# Fitting an antibody Fv to a Dyadobacter RCK N-terminal domain-containing protein

This site mixes greasy and charged chemistry at close quarters. Methionine, isoleucine and proline lie among arginines, acids and amides, so a binder has to cover nonpolar surface without leaving polar groups buried and unpaired. The target is an RCK N-terminal domain-containing protein from Dyadobacter, and the sequence may represent just one domain.

Target: MALLIGTVLRMMVKDTTSPKIKRLIIVGQSEDSLTLASVYINTELNMMVHYNLDLQCQQVELAAHSRSYLDHASFVDCSKLKIIDRDELYAIIQNRPEVIIGRIDQQDFEIIKRQITCSPTIKGKIKKRYGFYD

Starting Fv: VH: EVQLVESGGGVVQPGRSLRLSCAASGFTFSDYGMHWVRQAPGRGLEWVAVIDGYGNIIHYVDSVKGRFTISRDNSKNTLYLQMNSLRAEDTAVYFCASTKLTDDGLDEYWGQGTLVTVSS VL: DIQMTQSPSSLSASVGDRVTITCRASQSVSFFLNWYQQKPGKAPNLLIFAASSLYSGVPSRFSGSGSGTEFTLTISSLQPEDFAAYYCLQELSTPATFGQGTRLEIK

Backbone model:
Amino acid sequence: MALLIGTVLRMMVKDTTSPKIKRLIIVGQSEDSLTLASVYINTELNMMVHYNLDLQCQQVELAAHSRSYLDHASFVDCSKLKIIDRDELYAIIQNRPEVIIGRIDQQDFEIIKRQITCSPTIKGKIKKRYGFYD
Amino acid sequence: EVQLVESGGGVVQPGRSLRLSCAASGFTFSDYGMHWVRQAPGRGLEWVAVIDGYGNIIHYVDSVKGRFTISRDNSKNTLYLQMNSLRAEDTAVYFCASTKLTDDGLDEYWGQGTLVTVSS
Amino acid sequence: DIQMTQSPSSLSASVGDRVTITCRASQSVSFFLNWYQQKPGKAPNLLIFAASSLYSGVPSRFSGSGSGTEFTLTISSLQPEDFAAYYCLQELSTPATFGQGTRLEIK
């Protein structure tokens, strides 16, 4: 079974209104291995981030140069974790393997991990569940 | 213009082999996942196999595992299905399809199919 | 494997009618449900993906709804070119599986 942590995907995800296409990074796995934690990649900061300095500080900016999975400078939103069922993600990949668009390098992963670990907007029990100890 | 053209179908006896091809044009072939889908005469559709853009992820429906091999040659923009140990239940029209999920939506294209008949 | 059951298996309708086709999954497929149209002797054409997203170039009279185990395809005003077979596809569980199909015939 391939290691999913560090994988960058572009896939349909559910939100509050309708399914949307998002780029995301798998950043953690639960202790029982049933679920995965991810963070979204956005090309622009959303409205709430524009008006909230704490949220702005939780964005990790990545330039597109040398990152094949990006077309433009982008922001990794480390203010919240998006949870995905592991078996569902595996099946999504098996059914549409083109959803995998790259992998983050170790330097980027460590920056993102540190930002998640220190995030004031992610509950401590969620951090512990997915391996983000402070 | 996007085109997918299947070929290599025909009539064969059980236990024999066939190789299907799907020639692609009008898009960057290596960006797309490629699929084989079959349809028995007068029946519904069945997904058969998928391969990612560079051949790193491959998956099959259980009924063809060990008998069928999906492959692609990106230098020739061609998808293949090697079908060994053919059975009567493999009789179908075989379609190739290409898919790519983009930021704006889904790109999905289909060929018109090639008929495989397995009979004594 | 997830079984996908379509209803009705066939139906007849007149031009201008509103038509609804239902697809039921044997277990939840969340929103990972596509709808296809297939005319005789032709390849399937994607109509709807992700339960409700209209594929590019598909007329707005087609719409999809549902999640989990029950999904519907609706044609708001049937046109002569809509005479075809219709299939749902789930792609959440491996293998991806199609429904058995619905034949739509024009009266």

Numbering is sequential along each chain and follows no antibody scheme. Binder residues are marked VH or VL. Every structure and outcome here comes from a computer prediction, and nothing is measured in an assay.

At the outset, VH D103 forms salt bridges with target R10 and R23, while VH E108 and VL E91 pair with target R96. VL F31 lies against target M12, V13, K14 and P19, and CDR-H2 covers target P97. Each step tests a mutation on the current lead, which is initially this Fv.

## Step 1: VH G105E

VH G105, in CDR-H3, only grazes target I21. With glutamate here, predicted binding is unchanged, and the starting Fv remains the current lead. The new side chain also just brushes I21 and finds no charged partner, which probably leaves it little to contribute.

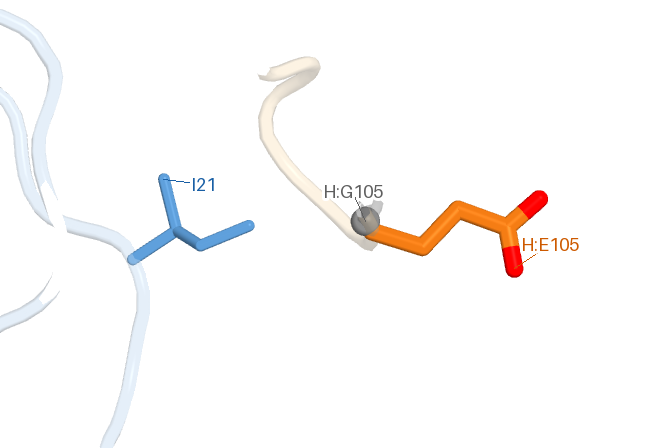
VH G105E beside target I21, with the old side chain in gray, the new one in orange and target residues in blue. These views use one predicted model apiece and draw its polar contacts as dashes; the description keeps to bonds found in a majority of the models.

## Step 2: VL S53L

VL S53, in CDR-L2, makes only glancing contact with target M12. The leucine variant is predicted to bind more tightly and becomes the current lead. Leucine rests against target P19, in a loop. A branched hydrocarbon probably suits the nonpolar proline ring better than a short hydroxyl side chain does.

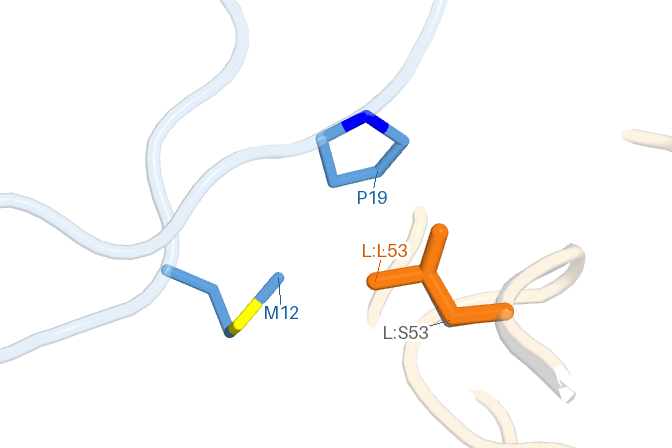
VL S53L with target M12 and P19.

## Step 3: VL S93W

VL S93, in CDR-L3, hydrogen-bonds to target N95 through its backbone. Predicted binding is stronger with tryptophan, so this mutation joins VL S53L in the current lead. The backbone bond persists, the indole lies against helical target residues D87, E88 and A91, and VL L92 gains a backbone hydrogen bond to N95. A ring bulkier than serine may help seat the loop against the helix, though no single contact can be given the credit.

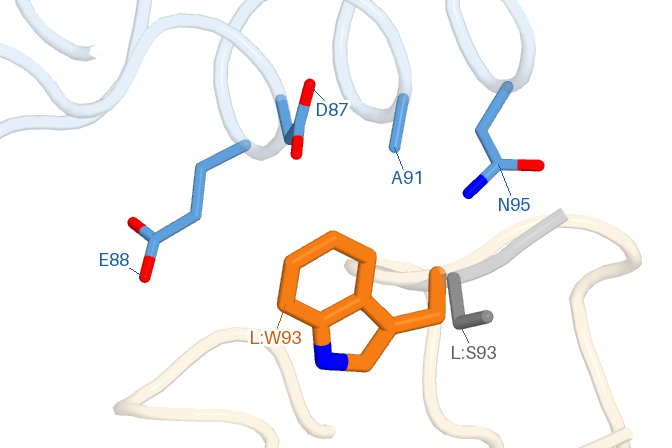
VL S93W with target D87, E88, A91 and N95.

## Step 4: VL F32H

VL F32, in CDR-L1, sits against target I92. Histidine leaves predicted binding about the same and is not kept. Its ring still meets I92, suggesting that a smaller, more polar aromatic can do this job. VH L106 loses contact with target R96, and VL A50 with target M12, at no evident cost.

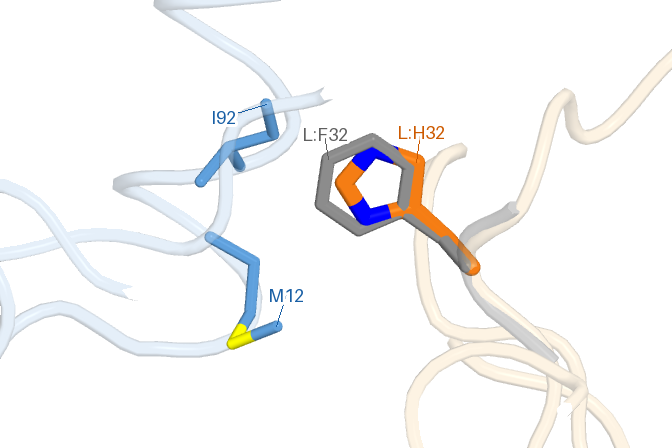
VL F32H with target M12 and I92.

## Step 5: VL P95S

VL P95, in CDR-L3, has only marginal contact with target N95. Serine is predicted to impair binding, and the proline stays. The serine is just as peripheral, but VL W93 no longer reaches target D87. Proline restricts backbone motion, so it may matter by holding the loop in shape.

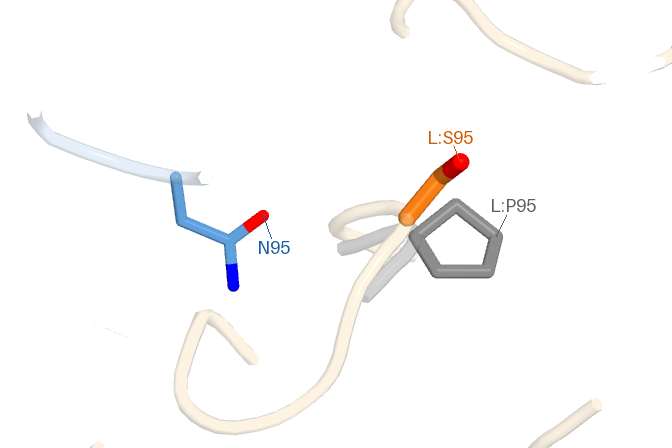
VL P95S beside target N95.

## Step 6: VL T94V

In the current lead, VL T94 of CDR-L3 rests against target Q94. Valine makes no appreciable difference to predicted binding and is not carried forward. It keeps the Q94 contact with nearly the same shape as threonine, so the hydroxyl appears dispensable.

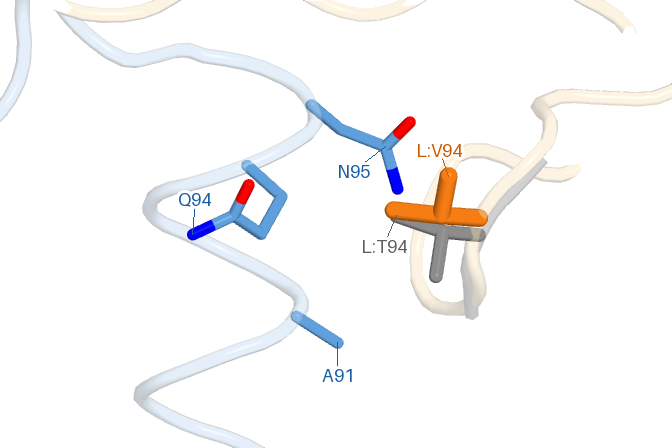
VL T94V with target A91, Q94 and N95.

## Step 7: VH I58T

VH I58, in CDR-H2, has no persistent contact with the target. Predicted binding is unchanged with threonine, and the current lead stands. Threonine does not engage the target either, which likely explains the indifference. As in step 4, VH L106 comes away from target R96 and VL A50 from target M12.

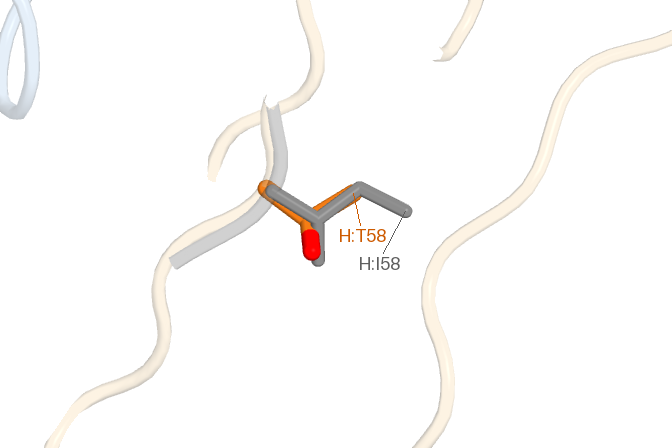
VH I58T, with no target residue close enough to be drawn.

## Step 8: VL T94W

This mutation puts a much larger side chain in place of VL T94, which lies against target Q94. By the model, the variant is about as likely to bind, so threonine stays. Tryptophan touches both Q94 and target N95, while VL A50 loses target M12. Together with the valine result, this suggests a position that accepts different sizes without rewarding bulk.

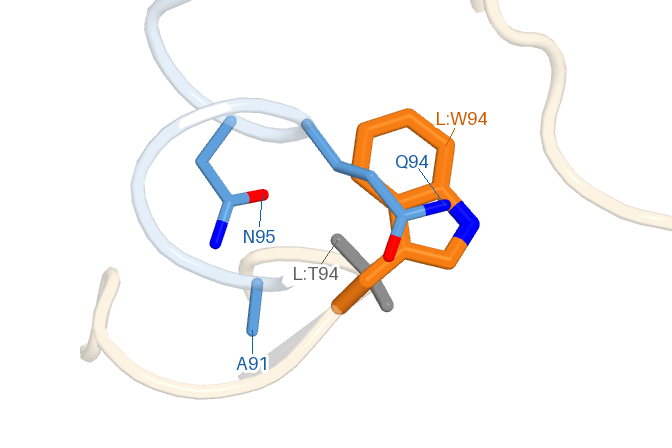
VL T94W with target A91, Q94 and N95.

## Step 9: VL F32Y

Tyrosine adds a hydroxyl to VL F32, whose ring contacts target I92. Predicted binding holds level, and the mutation is set aside. The ring stays on I92, and the new residue hydrogen-bonds to the backbone of target M12. That bond may only repay the cost of taking water away from the polar groups involved.

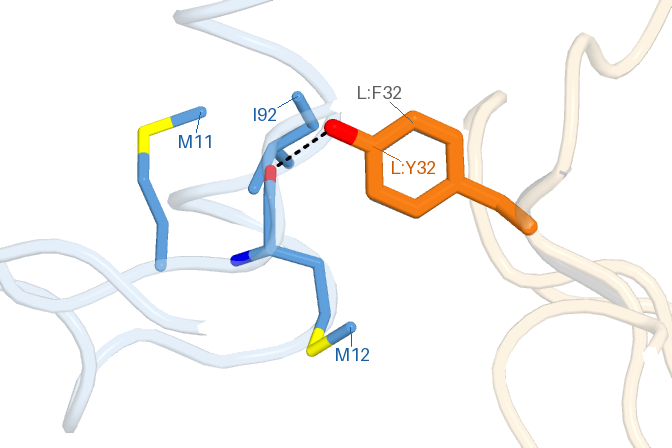
VL F32Y with target M11, M12 and I92.

## Step 10: VL L92N

VL L92, in CDR-L3, lies against target E88 and I92, and its backbone hydrogen-bonds to target N95. With asparagine, predicted binding is essentially unchanged, so leucine is retained. Asparagine keeps touching E88 and hydrogen-bonds to it, but gives up the I92 contact and the N95 bond. The gain and losses plausibly cancel.

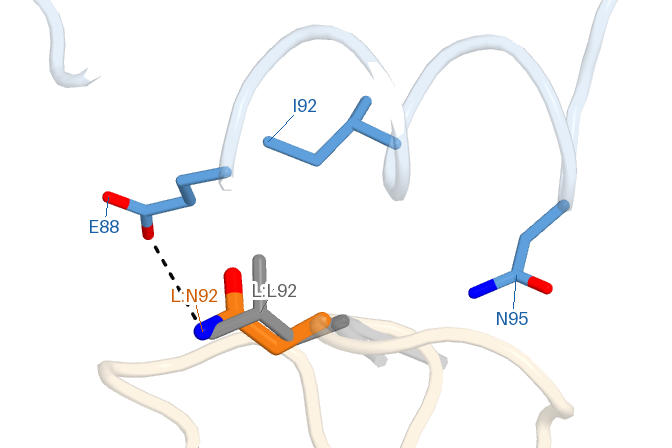
VL L92N with target E88, I92 and N95.

## Step 11: VL W93H

VL W93 covers target D87, E88 and A91 and makes a backbone hydrogen bond to target N95. The histidine variant is predicted to bind about as tightly, and tryptophan stays. Histidine keeps its own backbone bond, but the helix packing disappears, as does the bond from VL L92 to N95. Those interactions therefore seem inessential. Having a ring here may be what counts, but the contacts do not explain why histidine matches tryptophan.

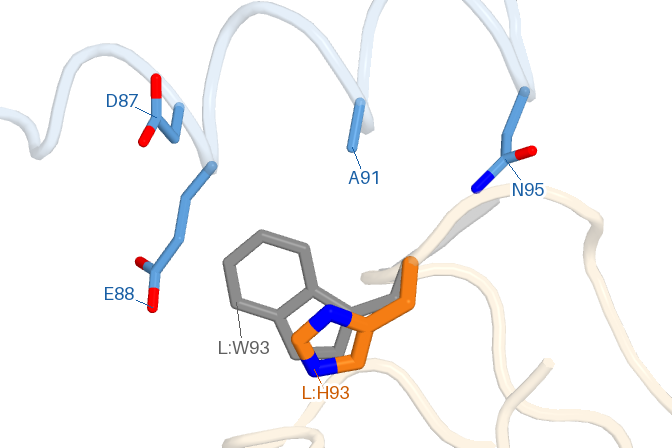
VL W93H with target D87, E88, A91 and N95.

## Step 12: VH G33D

VH G33, in CDR-H1, scarcely reaches target E98. Aspartate leaves predicted binding unchanged and is not adopted. It presses against target P97 and E98 and hydrogen-bonds to the E98 backbone, but also brings negative charge close to that glutamate.

Nearby, the VH L101 backbone gains a hydrogen bond to E98, while VH T99 loses one. Target R96 loses its contact with VH L106 and its salt bridge with VH E108. Repulsion and these losses may offset the added contacts.

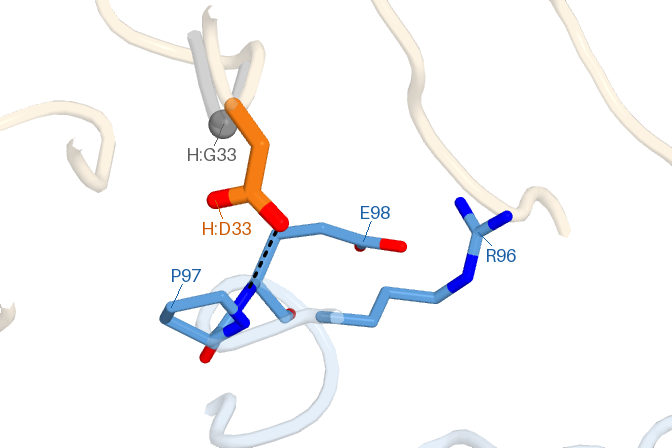
VH G33D with target R96, P97 and E98.

## Step 13: VL N34Y

VL N34, in CDR-L1, lies at the fringe of target R96. Predicted binding is reduced with tyrosine, so asparagine remains. Tyrosine both packs against R96 and hydrogen-bonds to it, VL E91 gains packing against target N95, and VH L106 loses R96. These contacts do not account for the decline, since the L106 loss also occurs in neutral steps. The large ring may crowd the space where VH and VL meet around the arginine.

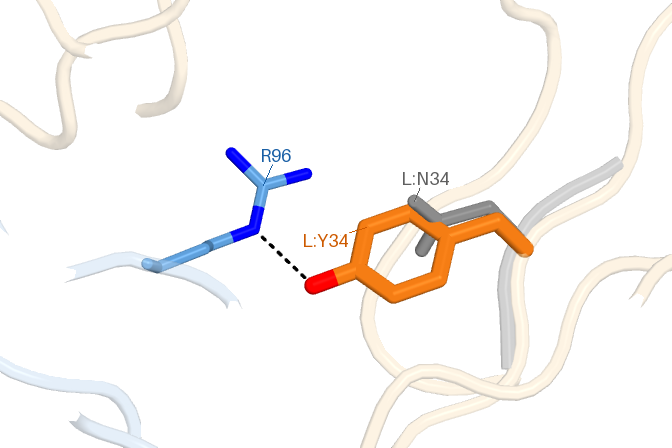
VL N34Y beside target R96.

## Step 14: VH V50F

VH V50, in CDR-H2, contacts target P97. Phenylalanine is predicted to improve binding, and this variant becomes the current lead. It too sits on P97, and an aromatic face is often a good partner for a proline ring.

The surroundings also adjust. VH H59 gains a hydrogen bond to the backbone of target Q94, the VH L101 backbone bonds to target E98, and VL L92 reaches target A91. VH K100 is no longer close to the like-charged target R10, while VH T99 loses its E98 bond and VH L106 its contact with target R96. The benefit may come from both the ring and this resettling.

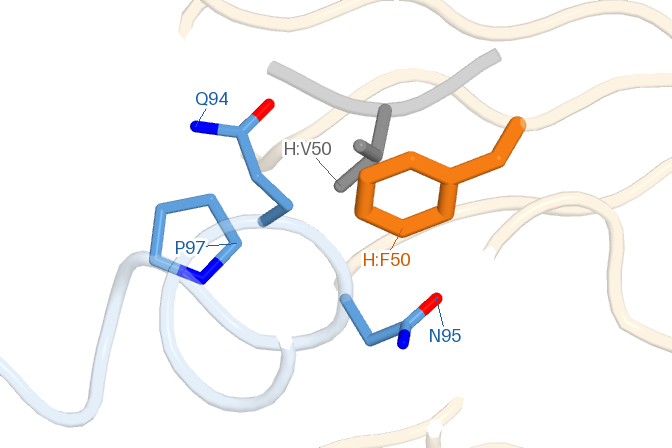
VH V50F with target Q94, N95 and P97.

## Step 15: VL S52Q

VL S52, in CDR-L2, only skims target P19. With glutamine, predicted binding is much the same, and the current lead is retained. The longer side chain hydrogen-bonds to the backbone of target T17 and lies against target S18 and P19. Ordering a flexible side chain against a loop may cost about as much as these contacts return.

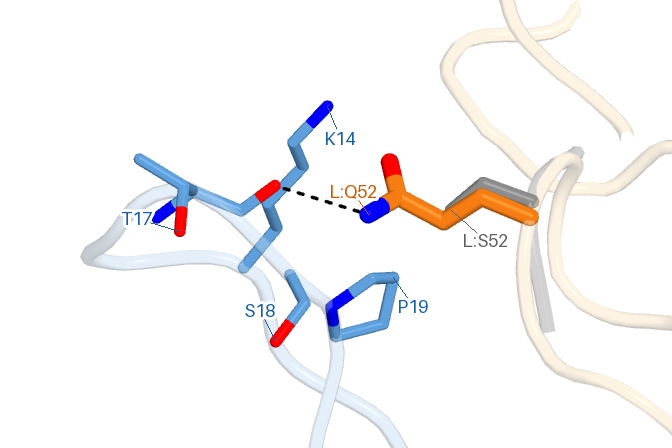
VL S52Q with target K14, T17, S18 and P19.

## What this target wants from a binder

The best design overall carries VH V50F + VL S53L + VL S93W. It is predicted to bind far more tightly than the starting Fv, and its interface is modelled with confidence.

Final Fv: VH: EVQLVESGGGVVQPGRSLRLSCAASGFTFSDYGMHWVRQAPGRGLEWVAFIDGYGNIIHYVDSVKGRFTISRDNSKNTLYLQMNSLRAEDTAVYFCASTKLTDDGLDEYWGQGTLVTVSS VL: DIQMTQSPSSLSASVGDRVTITCRASQSVSFFLNWYQQKPGKAPNLLIFAASLLYSGVPSRFSGSGSGTEFTLTISSLQPEDFAAYYCLQELWTPATFGQGTRLEIK

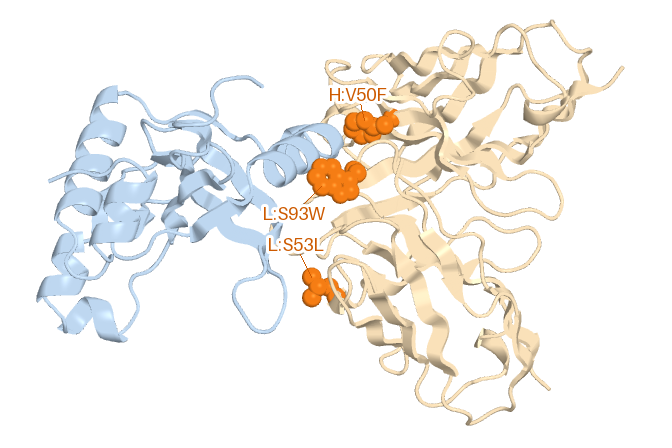
The final complex, with the target in pale blue, the binder in pale orange and side chains that differ from the start as orange spheres.

The predictions favor nonpolar cover for the target's prolines: an aromatic at VH 50 for target P97, and leucine at VL 53 for target P19 and M12. They also favor a ring at VL 93, beside the target helix, where histidine does about as well as tryptophan. Phenylalanine, histidine and tyrosine all serve at VL 32 against target I92, and VL 92 and VL 94 tolerate the substitutions tried.

The modelled interface also rests on residues that are never varied, so their importance is inferred from structure alone. The acids VH D103 and VL E91 pair with target R10 and R23, and with target R96, respectively. VH L101 covers target M11 and I21, and VL F31 and VL F49 supply aromatic contact around target M12.

The predictions argue against trading VL P95 for a flexible serine or putting a bulky tyrosine at VL 34. They give no reward for an acid next to target E98, or for the extra hydrogen bonds offered at VL 32 and VL 52. On this surface, they favor well-placed rings and hydrocarbon, with CDR-L3 keeping its proline.